# An antibody Fv against transcriptional coactivator p15 (PC4)

The target was transcriptional coactivator p15 (PC4) from Clostridia.

Target sequence, possibly a single domain: MITINKSGNEQLRIQSGTYKGIEYIDIRVYYYNAAQQEWKPSRKGVAFKRELLLEVVRALEQVAGEHKQQAS

Starting Fv, numbered sequentially along each chain: VH: EVQLVESGGGLVQPGGSLRLSCAASGYTYSLYVDHWVRQAPGKGLEWVGYNFDLIGGSNYNEKFKGRFTISSDKSKNTAYLQMNSLRAEDTAVYYCSREDLETDPYYWGQGTLVTVSS VL: DIQMTQSPSSLSASVGDRVTITCRASQAVSNKLAWYQQKPGKAPKLLIYSASTLNTGVPSRFSGSGSGTDFTLTISSLQPEDFATYYCQEDYSSTDTFGQGTKVEIK

Co-folded model of the target and the binder:
């Protein structure tokens, strides 16, 4: 599981899992619940079969290249 | 508090169809698997199937393949069991159950009775 | 398909007794085993998941043990509210399977 701090009370978590032989990737916002003193998953996220992972990575790299052109 | 509430049960004739609903409340996580389980009068628990809708995975007890379909509507936080070609032996209380893949607990509804009779 | 066999099918016990119910899988299911309690006219209630993890709000007199093919539910000191039917469920294979149930009755 990879955690990226999104804001003071929100994290973006990237994790892989297997359910009954189906491999999947979940990318999701977690929020801090102060009453329970724990991080909780939210409905803000996506999950997909692992076979799409490299395509998603390539798409994100393309987006990053567009932003580099603008920031320079 | 997480609550699951089944609805849509009732009396139906053999060969008929019925759609059961399972409305979830108090649950904000969306990485979960919806299950349906039934219990005929005086009998044990019998698993019907699951639907892992977010990734398009599902499987069914072979006994029900082709007649029963589990689906969901994420916008309503509701799972469905579509039952077709119903038979008298399908008479049972039907429970929905939700498996939380983060913590592995199962939440259960109260059940809804389906009676298949002439 | 995995078959789940519970033993015994029923038992009679007194308040305060130590009760042991076993569940045997026809194939290994790792620790993917749950225990449920069900009273007449009620939905099943989850007691134990992942073989030995106690569900929230379940009294500590309930415990689960085992892995692979052989699993045990233990009630250390039976209480009046524990008279019910108990089921095991495997959640390892592509098809979930319940045991046939064990009815615990008052002696």
């Amino acid at each position: 599981m990879i955690t990226i701090n999104k804001s003071g009370n929100e994290q973006l978590r990237i994790q892989s899992g297997t359910y009954k032989g189906i491999e999947y990737i979940d990318i999701r916002v977690y929020y801090y619940n102060a009453a329970q003193q724990e991080w909780k998953p939210s409905r803000k996220g996506v999950a997909f079969k692992r076979e799409l992972l490299l395509e998603v990575v390539r798409a994100l790299e393309q987006v990053a290249g567009e932003h580099k052109q603008q920031a320079s | 508090e997480v609550q699951l509430v089944e609805s849509g049960g009732g009396l139906v004739q053999p060969g008929g169809s019925l759609r059961l609903s399972c409305a979830a409340s108090g649950y904000t996580y969306s990485l979960y698997v919806d299950h349906w389980v039934r219990q005929a009068p005086g009998k044990g628990l019998e698993w019907v199937g699951y639907n892992f809708d977010l990734i398009g995975g599902s499987n069914y007890n072979e006994k029900f393949k082709g007649r029963f379909t589990i689906s969901s509507d994420k916008s309503k936080n509701t799972a469905y069991l579509q039952m077709n070609s119903l038979r008298a032996e399908d008479t049972a209380v039907y429970y929905c159950s939700r498996e939380d893949l983060e913590t592995d607990p199962y939440y259960w509804g109260q059940g809804t009775l389906v009676t298949v009779s002439s | 398909d995995i078959q789940m066999t519970q033993s015994p099918s029923s038992l009679s016990a007194s308040v305060g007794d130590r009760v042991t119910i076993t569940c045997r899988a026809s194939q290994a299911v790792s620790n993917k085993l749950a225990w449920y309690q069900q009273k007449p006219g009620k939905a099943p209630k989850l007691l134990i998941y992942s073989a030995s993890t106690l569900n929230t709000g379940v009294p500590s007199r309930f415990s689960g043990s085992g892995s692979g093919t052989d699993f045990t539910l233990t009630i250390s000191s039976l209480q009046p509210e524990d008279f019910a039917t108990y089921y095991c469920q495997e959640d390892y294979s592509s098809t979930d399977t319940f045991g046939q149930g064990t009815k615990v009755e008052i002696k």

All structures and binding effects here were computed, and only experiments could confirm them.

## Round 1: light-chain D91S

The light-chain D91S variant was predicted to bind better than the starting design. In CDR-L3, D91 had formed a salt bridge with target loop residue K20, whereas serine made a backbone hydrogen bond with it. Light-chain D96 already paired with that lysine, so a second carboxylate may have cost more to desolvate than it returned. The variant became the incumbent.

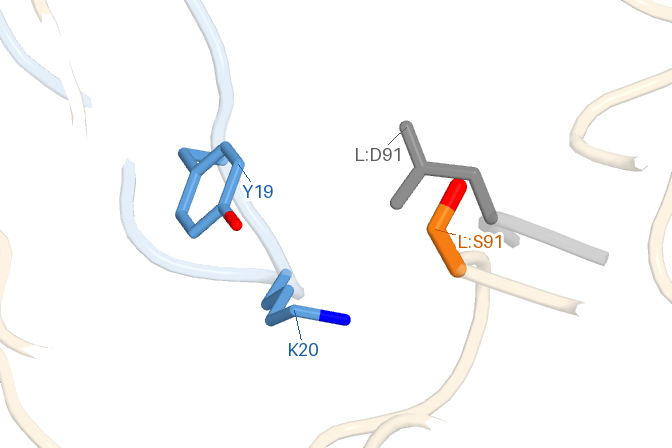
Light-chain D91S beside target Y19 and K20, with the old side chain in gray, the new in orange and target residues in blue. Dashes in these pictures mark polar contacts in a single prediction; some don't hold up in repeat predictions, and the text doesn't count them.

## Round 2: heavy-chain T28Y and light-chain S94Y

Carrying heavy-chain T28Y and light-chain S94Y, the Fv was probably a weaker binder than the incumbent. Heavy-chain Y28 only grazed target R43, as threonine had, while light-chain Y94 turned a marginal contact with target K20 into close packing. These contacts did not explain the decline, and both edits were dropped.

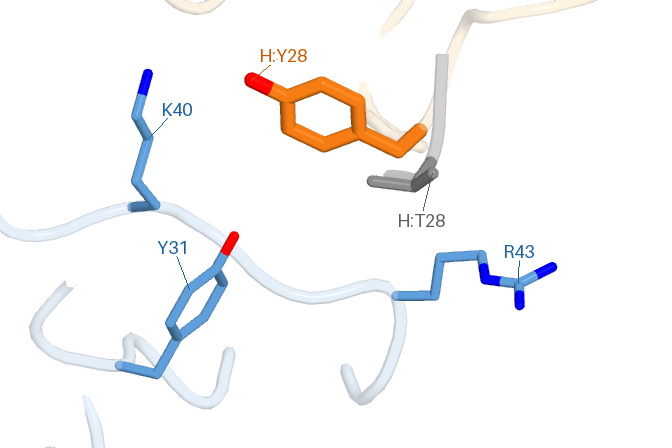
Heavy-chain T28Y with target Y31, K40 and R43.

## Round 3: heavy-chain Y29R

The modeled complex suggested that heavy-chain Y29R left binding essentially unchanged. The CDR-H1 tyrosine had rested against target P41, and arginine found no lasting partner. The ring's contribution therefore seemed small, but the edit offered no gain and was not kept.

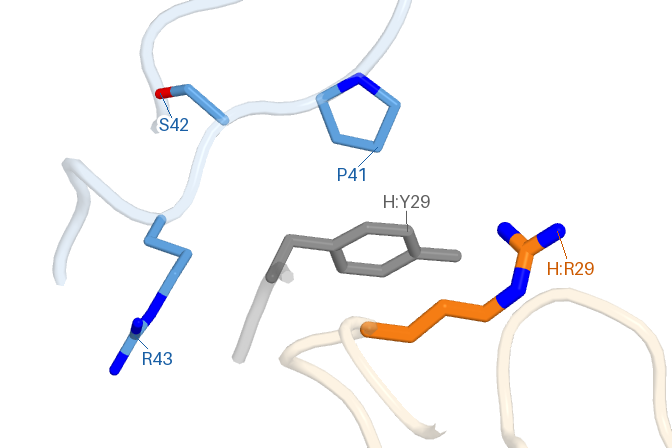
Heavy-chain Y29R with target P41, S42 and R43.

## Round 4: heavy-chain Y50V/G56W

The heavy-chain Y50V/G56W variant was predicted to bind worse than the incumbent. In CDR-H2, Y50 had lain against target Y19 and K20, but the shorter valine only brushed Y19. Tryptophan packed against target I22 and K49, where glycine had just skimmed K49. Elsewhere, heavy-chain S30 gained contact with target R43, and heavy-chain F52 lost target Y24. The lost aromatic packing may have outweighed the additions, although the two edits could not be judged separately. Neither was retained.

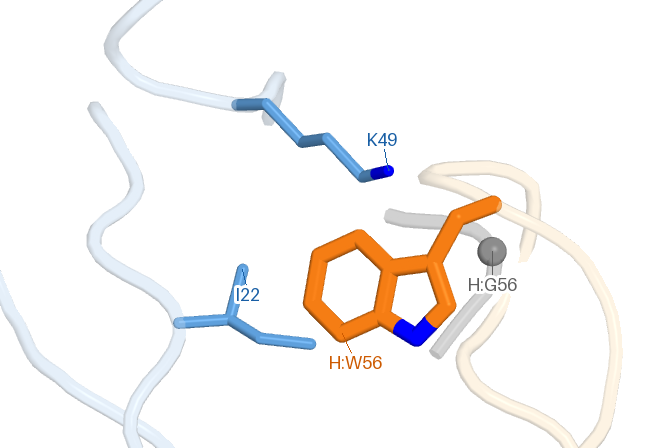
Heavy-chain G56W with target I22 and K49.

## Round 5: heavy-chain F52E and light-chain S91T

With heavy-chain F52E and light-chain S91T, the Fv was expected to be a far weaker binder than the incumbent. Heavy-chain F52 had packed against target Y19 and Y24, and light-chain S91 had made the backbone hydrogen bond with target K20. The variant could not be placed reliably, so its contacts were unknown. A carboxylate would plausibly suit that aromatic surface poorly, though the branched threonine might also have interfered. The incumbent stood.

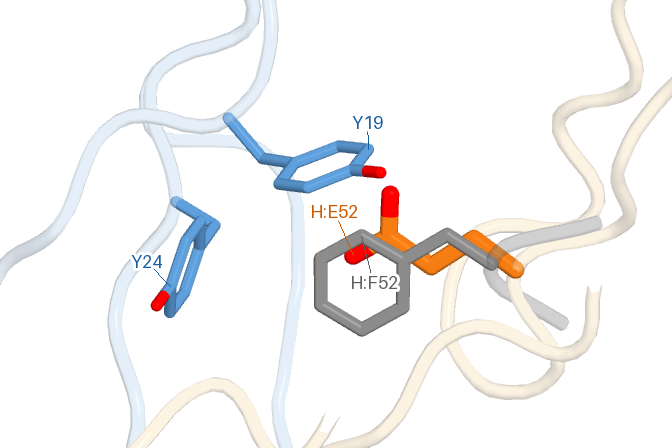
Heavy-chain F52E laid onto the earlier design's pose, with target Y19 and Y24.

## Round 6: heavy-chain E99W and light-chain S94R

Modeling suggested that heavy-chain E99W with light-chain S94R loosened binding. In CDR-H3, E99 had both packed against target Y19 and hydrogen-bonded to it, and tryptophan preserved only the packing. Light-chain R94 stayed at the fringe of target K20, like the serine before it, while heavy-chain L101 gained contact with target Y24. Either the lost hydrogen bond or a positive charge near the lysine could have been responsible. The pair was discarded.

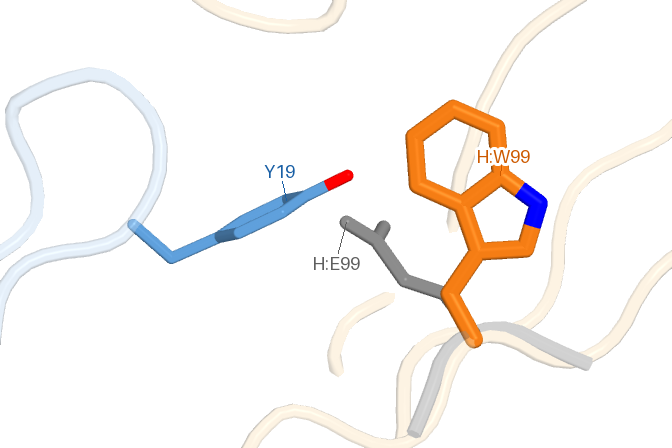
Heavy-chain E99W with target Y19.

## Round 7: heavy-chain S30A

The heavy-chain S30A variant was predicted to bind about as well as the incumbent. Serine had hydrogen-bonded to target R28, and alanine simply packed against it. The bond apparently brought little net benefit, as is common when water can replace a polar partner. The incumbent kept its serine.

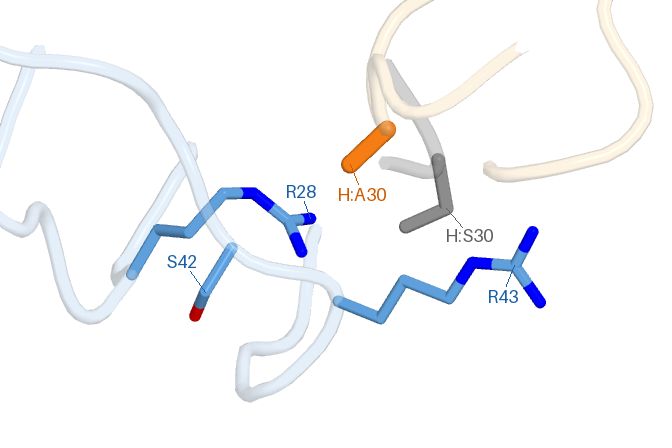
Heavy-chain S30A with target R28, S42 and R43.

## Round 8: heavy-chain Y29P/L54S

Carrying heavy-chain Y29P/L54S, the Fv was probably a stronger binder than the incumbent. Proline gave up the tyrosine's packing against target P41 and lightly touched target S42 and R43. In CDR-H2, serine kept only a trace of the leucine's contact with target A47. Heavy-chain S30 lost its hydrogen bond to target R28 but gained packing against P41.

The gain was not evident from these contacts. Proline restricts the backbone and may have steadied CDR-H1 in a useful shape, but neither edit was tested alone. Both entered the new incumbent.

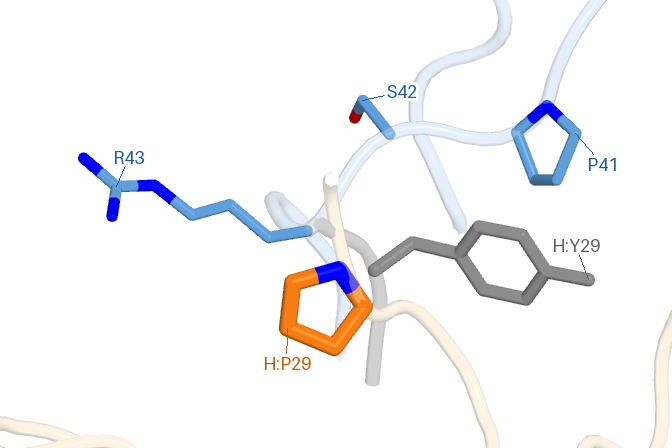
Heavy-chain Y29P with target P41, S42 and R43.

## Round 9: heavy-chain T28I

The modeled complex indicated no real change in binding with heavy-chain T28I. Threonine by now packed against target R43, and the similarly branched isoleucine did the same, suggesting that the hydroxyl was dispensable. The hydrogen bond between heavy-chain E102 and target Y30 disappeared without evident cost. The edit was not adopted.

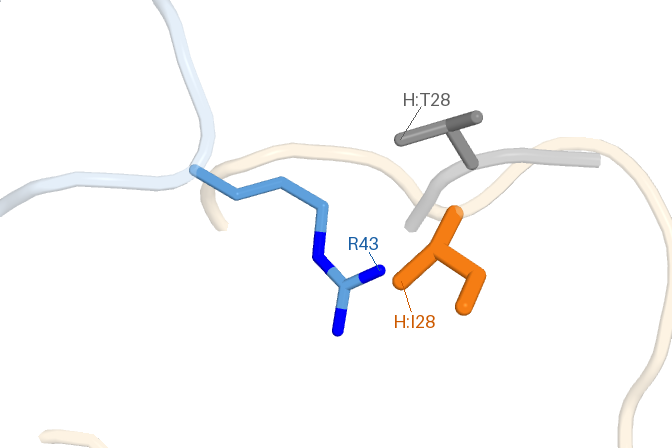
Heavy-chain T28I with target R43, the old binder laid onto the new pose.

## Round 10: heavy-chain P105V

The heavy-chain P105V variant was computed to bind much like the incumbent. Neither residue at this CDR-H3 position held a contact with the target, which probably explained the tolerance. Light-chain T95 gained a backbone hydrogen bond with target K20, while heavy-chain E102 lost its bond to target Y30. Proline stayed.

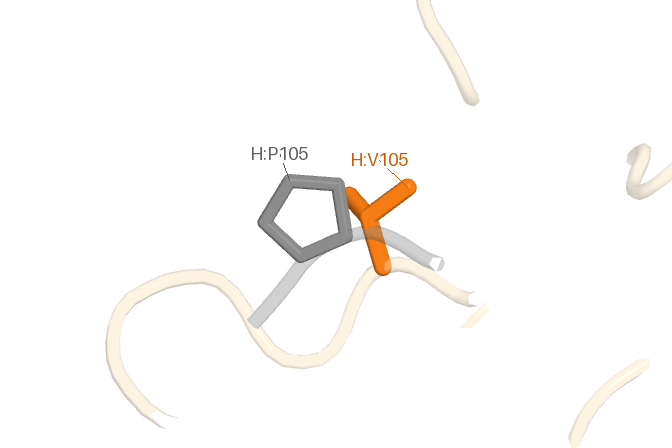
Heavy-chain P105V, with no target residue close enough to be drawn.

## Round 11: heavy-chain S30E/Y50H

Carrying heavy-chain S30E/Y50H, the Fv was probably a far weaker binder than the incumbent. S30 had sat against target R28 and P41, and Y50 against target Y19 and K20. No dependable pose emerged for the variant. Glutamate might seem a natural partner for the arginine, but it could have been too large for the space. The smaller, more polar histidine could equally have weakened the tyrosine's packing. Both edits were set aside.

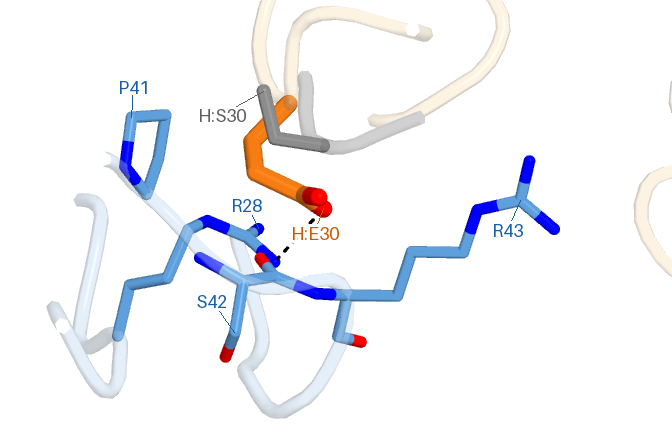
Heavy-chain S30E with target R28, P41, S42 and R43.

## Round 12: heavy-chain Y50F/I55R

Modeling suggested that heavy-chain Y50F/I55R greatly loosened binding. I55 had nestled among target strand residues I22, Y24, A47, F48 and K49, and Y50 had covered target Y19 and K20. The variant's position on the target was too uncertain to show new contacts. A long, positive side chain on a largely hydrophobic patch beside a lysine seemed the likelier problem, but the missing tyrosine hydroxyl could not be excluded. The incumbent remained.

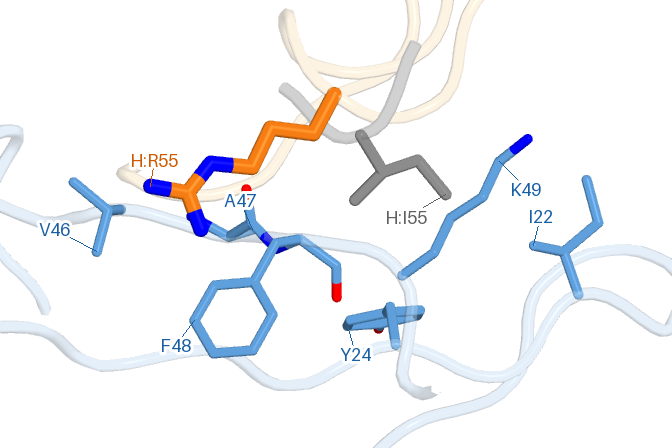
Heavy-chain I55R laid onto the earlier design's pose, with target I22, Y24, V46, A47, F48 and K49.

## Round 13: heavy-chain S54I/E102D

The heavy-chain S54I/E102D variant was predicted to bind about as well as the incumbent. Isoleucine restored packing against target A47. E102 had hydrogen-bonded to target Y30 and packed against target P41, but had also lain near the like charge of target D26. The shorter aspartate kept only a glancing contact with P41. Heavy-chain L31 exchanged target Y24 for target R28. Gains and losses may have cancelled, or all may have been minor, and neither edit was kept.

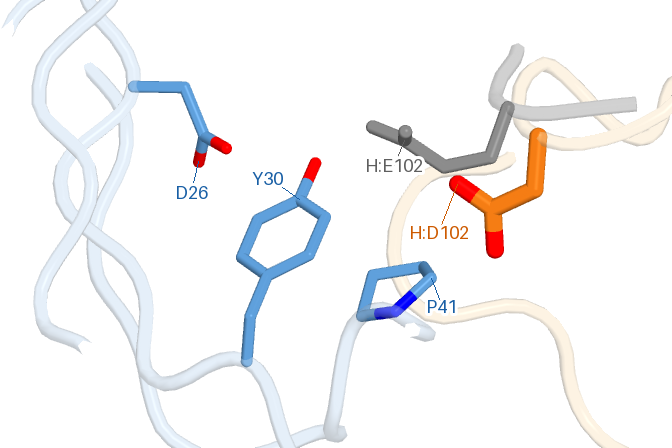
Heavy-chain E102D with target D26, Y30 and P41.

## Round 14: heavy-chain S30A/G57A

With heavy-chain S30A/G57A, the Fv was probably a stronger binder than the incumbent. A30 packed against target R28 and P41 just as serine had. In CDR-H2, G57 had made no persistent contact, whereas alanine just reached target I22 and K49. Heavy-chain E102 lost its bond to target Y30.

The added methyl at position 57 may have stiffened the loop or extended its packing. S30A alone had looked neutral in round 7, but that preceded the neighboring proline, so the credit remained uncertain. Both edits passed into the new incumbent.

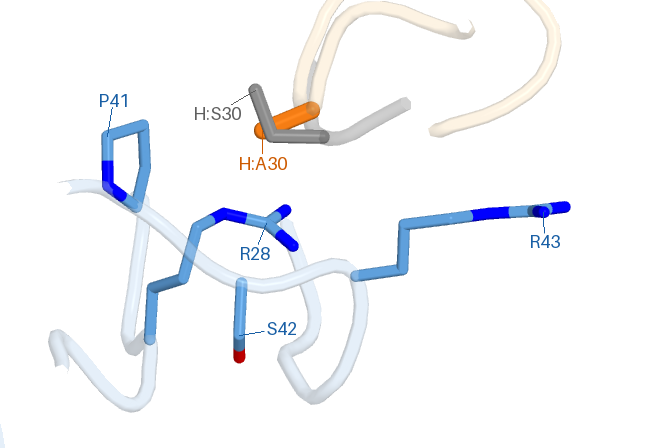
Heavy-chain S30A with target R28, P41, S42 and R43.

## Round 15: light-chain Y92D

The modeled complex suggested that light-chain Y92D made little difference to binding. Tyrosine had only skirted target K20, and aspartate formed no stable contact, despite its complementary charge. Light-chain T95 gained a backbone hydrogen bond with K20. Position 92 appeared peripheral, and the tyrosine was retained.

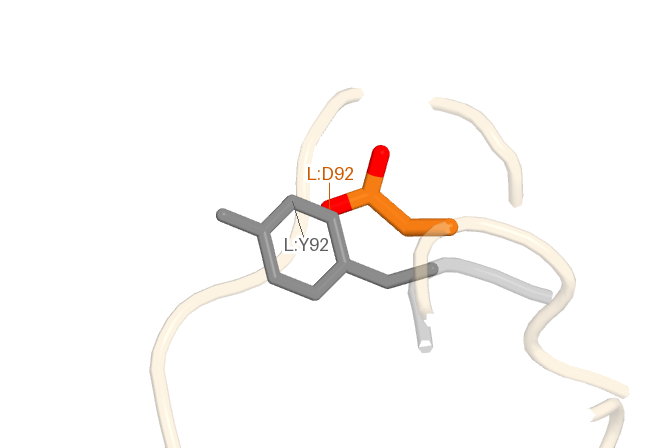
Light-chain Y92D, with no target residue near enough to be drawn.

## Round 16: light-chain D96S

The light-chain D96S variant was predicted to bind on a par with the incumbent. The salt bridge with target K20 gave way to a faint contact, while light-chain T95 again gained a backbone hydrogen bond with the lysine. That bond may have compensated, or the salt bridge may have been worth little. The edit was not taken up.

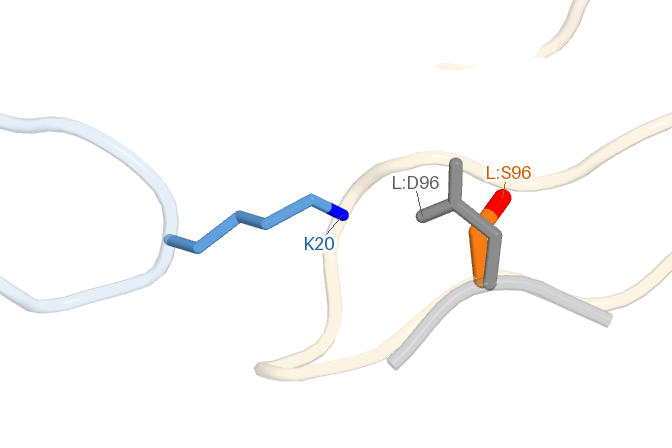
Light-chain D96S with target K20.

## The final design

The best design overall came from round 14 and combined heavy-chain Y29P/S30A/L54S/G57A with light-chain D91S. It was predicted to bind far better than the starting Fv, with a confidently modeled interface.

Final sequence: VH: EVQLVESGGGLVQPGGSLRLSCAASGYTPALYVDHWVRQAPGKGLEWVGYNFDSIGASNYNEKFKGRFTISSDKSKNTAYLQMNSLRAEDTAVYYCSREDLETDPYYWGQGTLVTVSS VL: DIQMTQSPSSLSASVGDRVTITCRASQAVSNKLAWYQQKPGKAPKLLIYSASTLNTGVPSRFSGSGSGTDFTLTISSLQPEDFATYYCQESYSSTDTFGQGTKVEIK

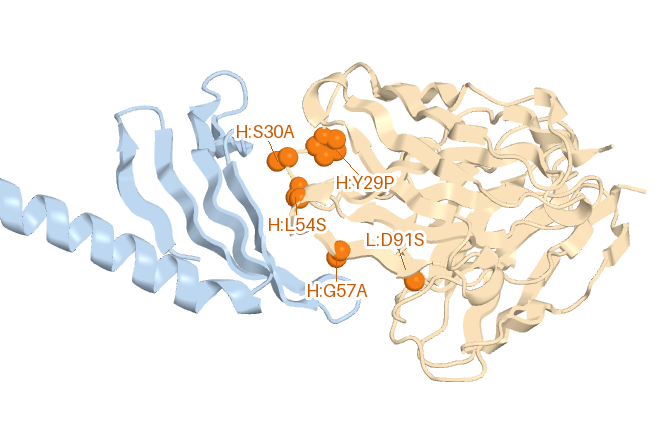
The whole final complex, with the target in pale blue, the binder in pale orange and side chains that differ from the start as orange spheres.

## What this target wants from a binder

The predictions favored enclosing target Y19 with both nonpolar and polar partners. Heavy-chain V33, Y50, F52 and L101 packed around it, while heavy-chain H35 and E99 supplied hydrogen bonds. Beside it, target Y24 met heavy-chain L31, F52 and I55, the last also covering target A47, F48 and K49. The safest choices were tyrosine at heavy-chain 50, phenylalanine at 52, isoleucine at 55 and glutamate at 99. Every variant that altered one of these was predicted to bind worse, though each also carried a second edit.

At target K20, the models favored backbone hydrogen bonds from light-chain S91 and S93. Serine was preferred to aspartate at light-chain 91, and the salt bridge from light-chain D96 appeared replaceable.

Around the edges, the predictions favored compact residues, introduced in pairs: proline at heavy-chain 29 with serine at 54, and alanines at 30 and 57. With the same caution about paired edits, they argued against charges at heavy-chain 30, 52 and 55, and against bulky additions at heavy-chain 56 or light-chain 94, even where these created new contacts.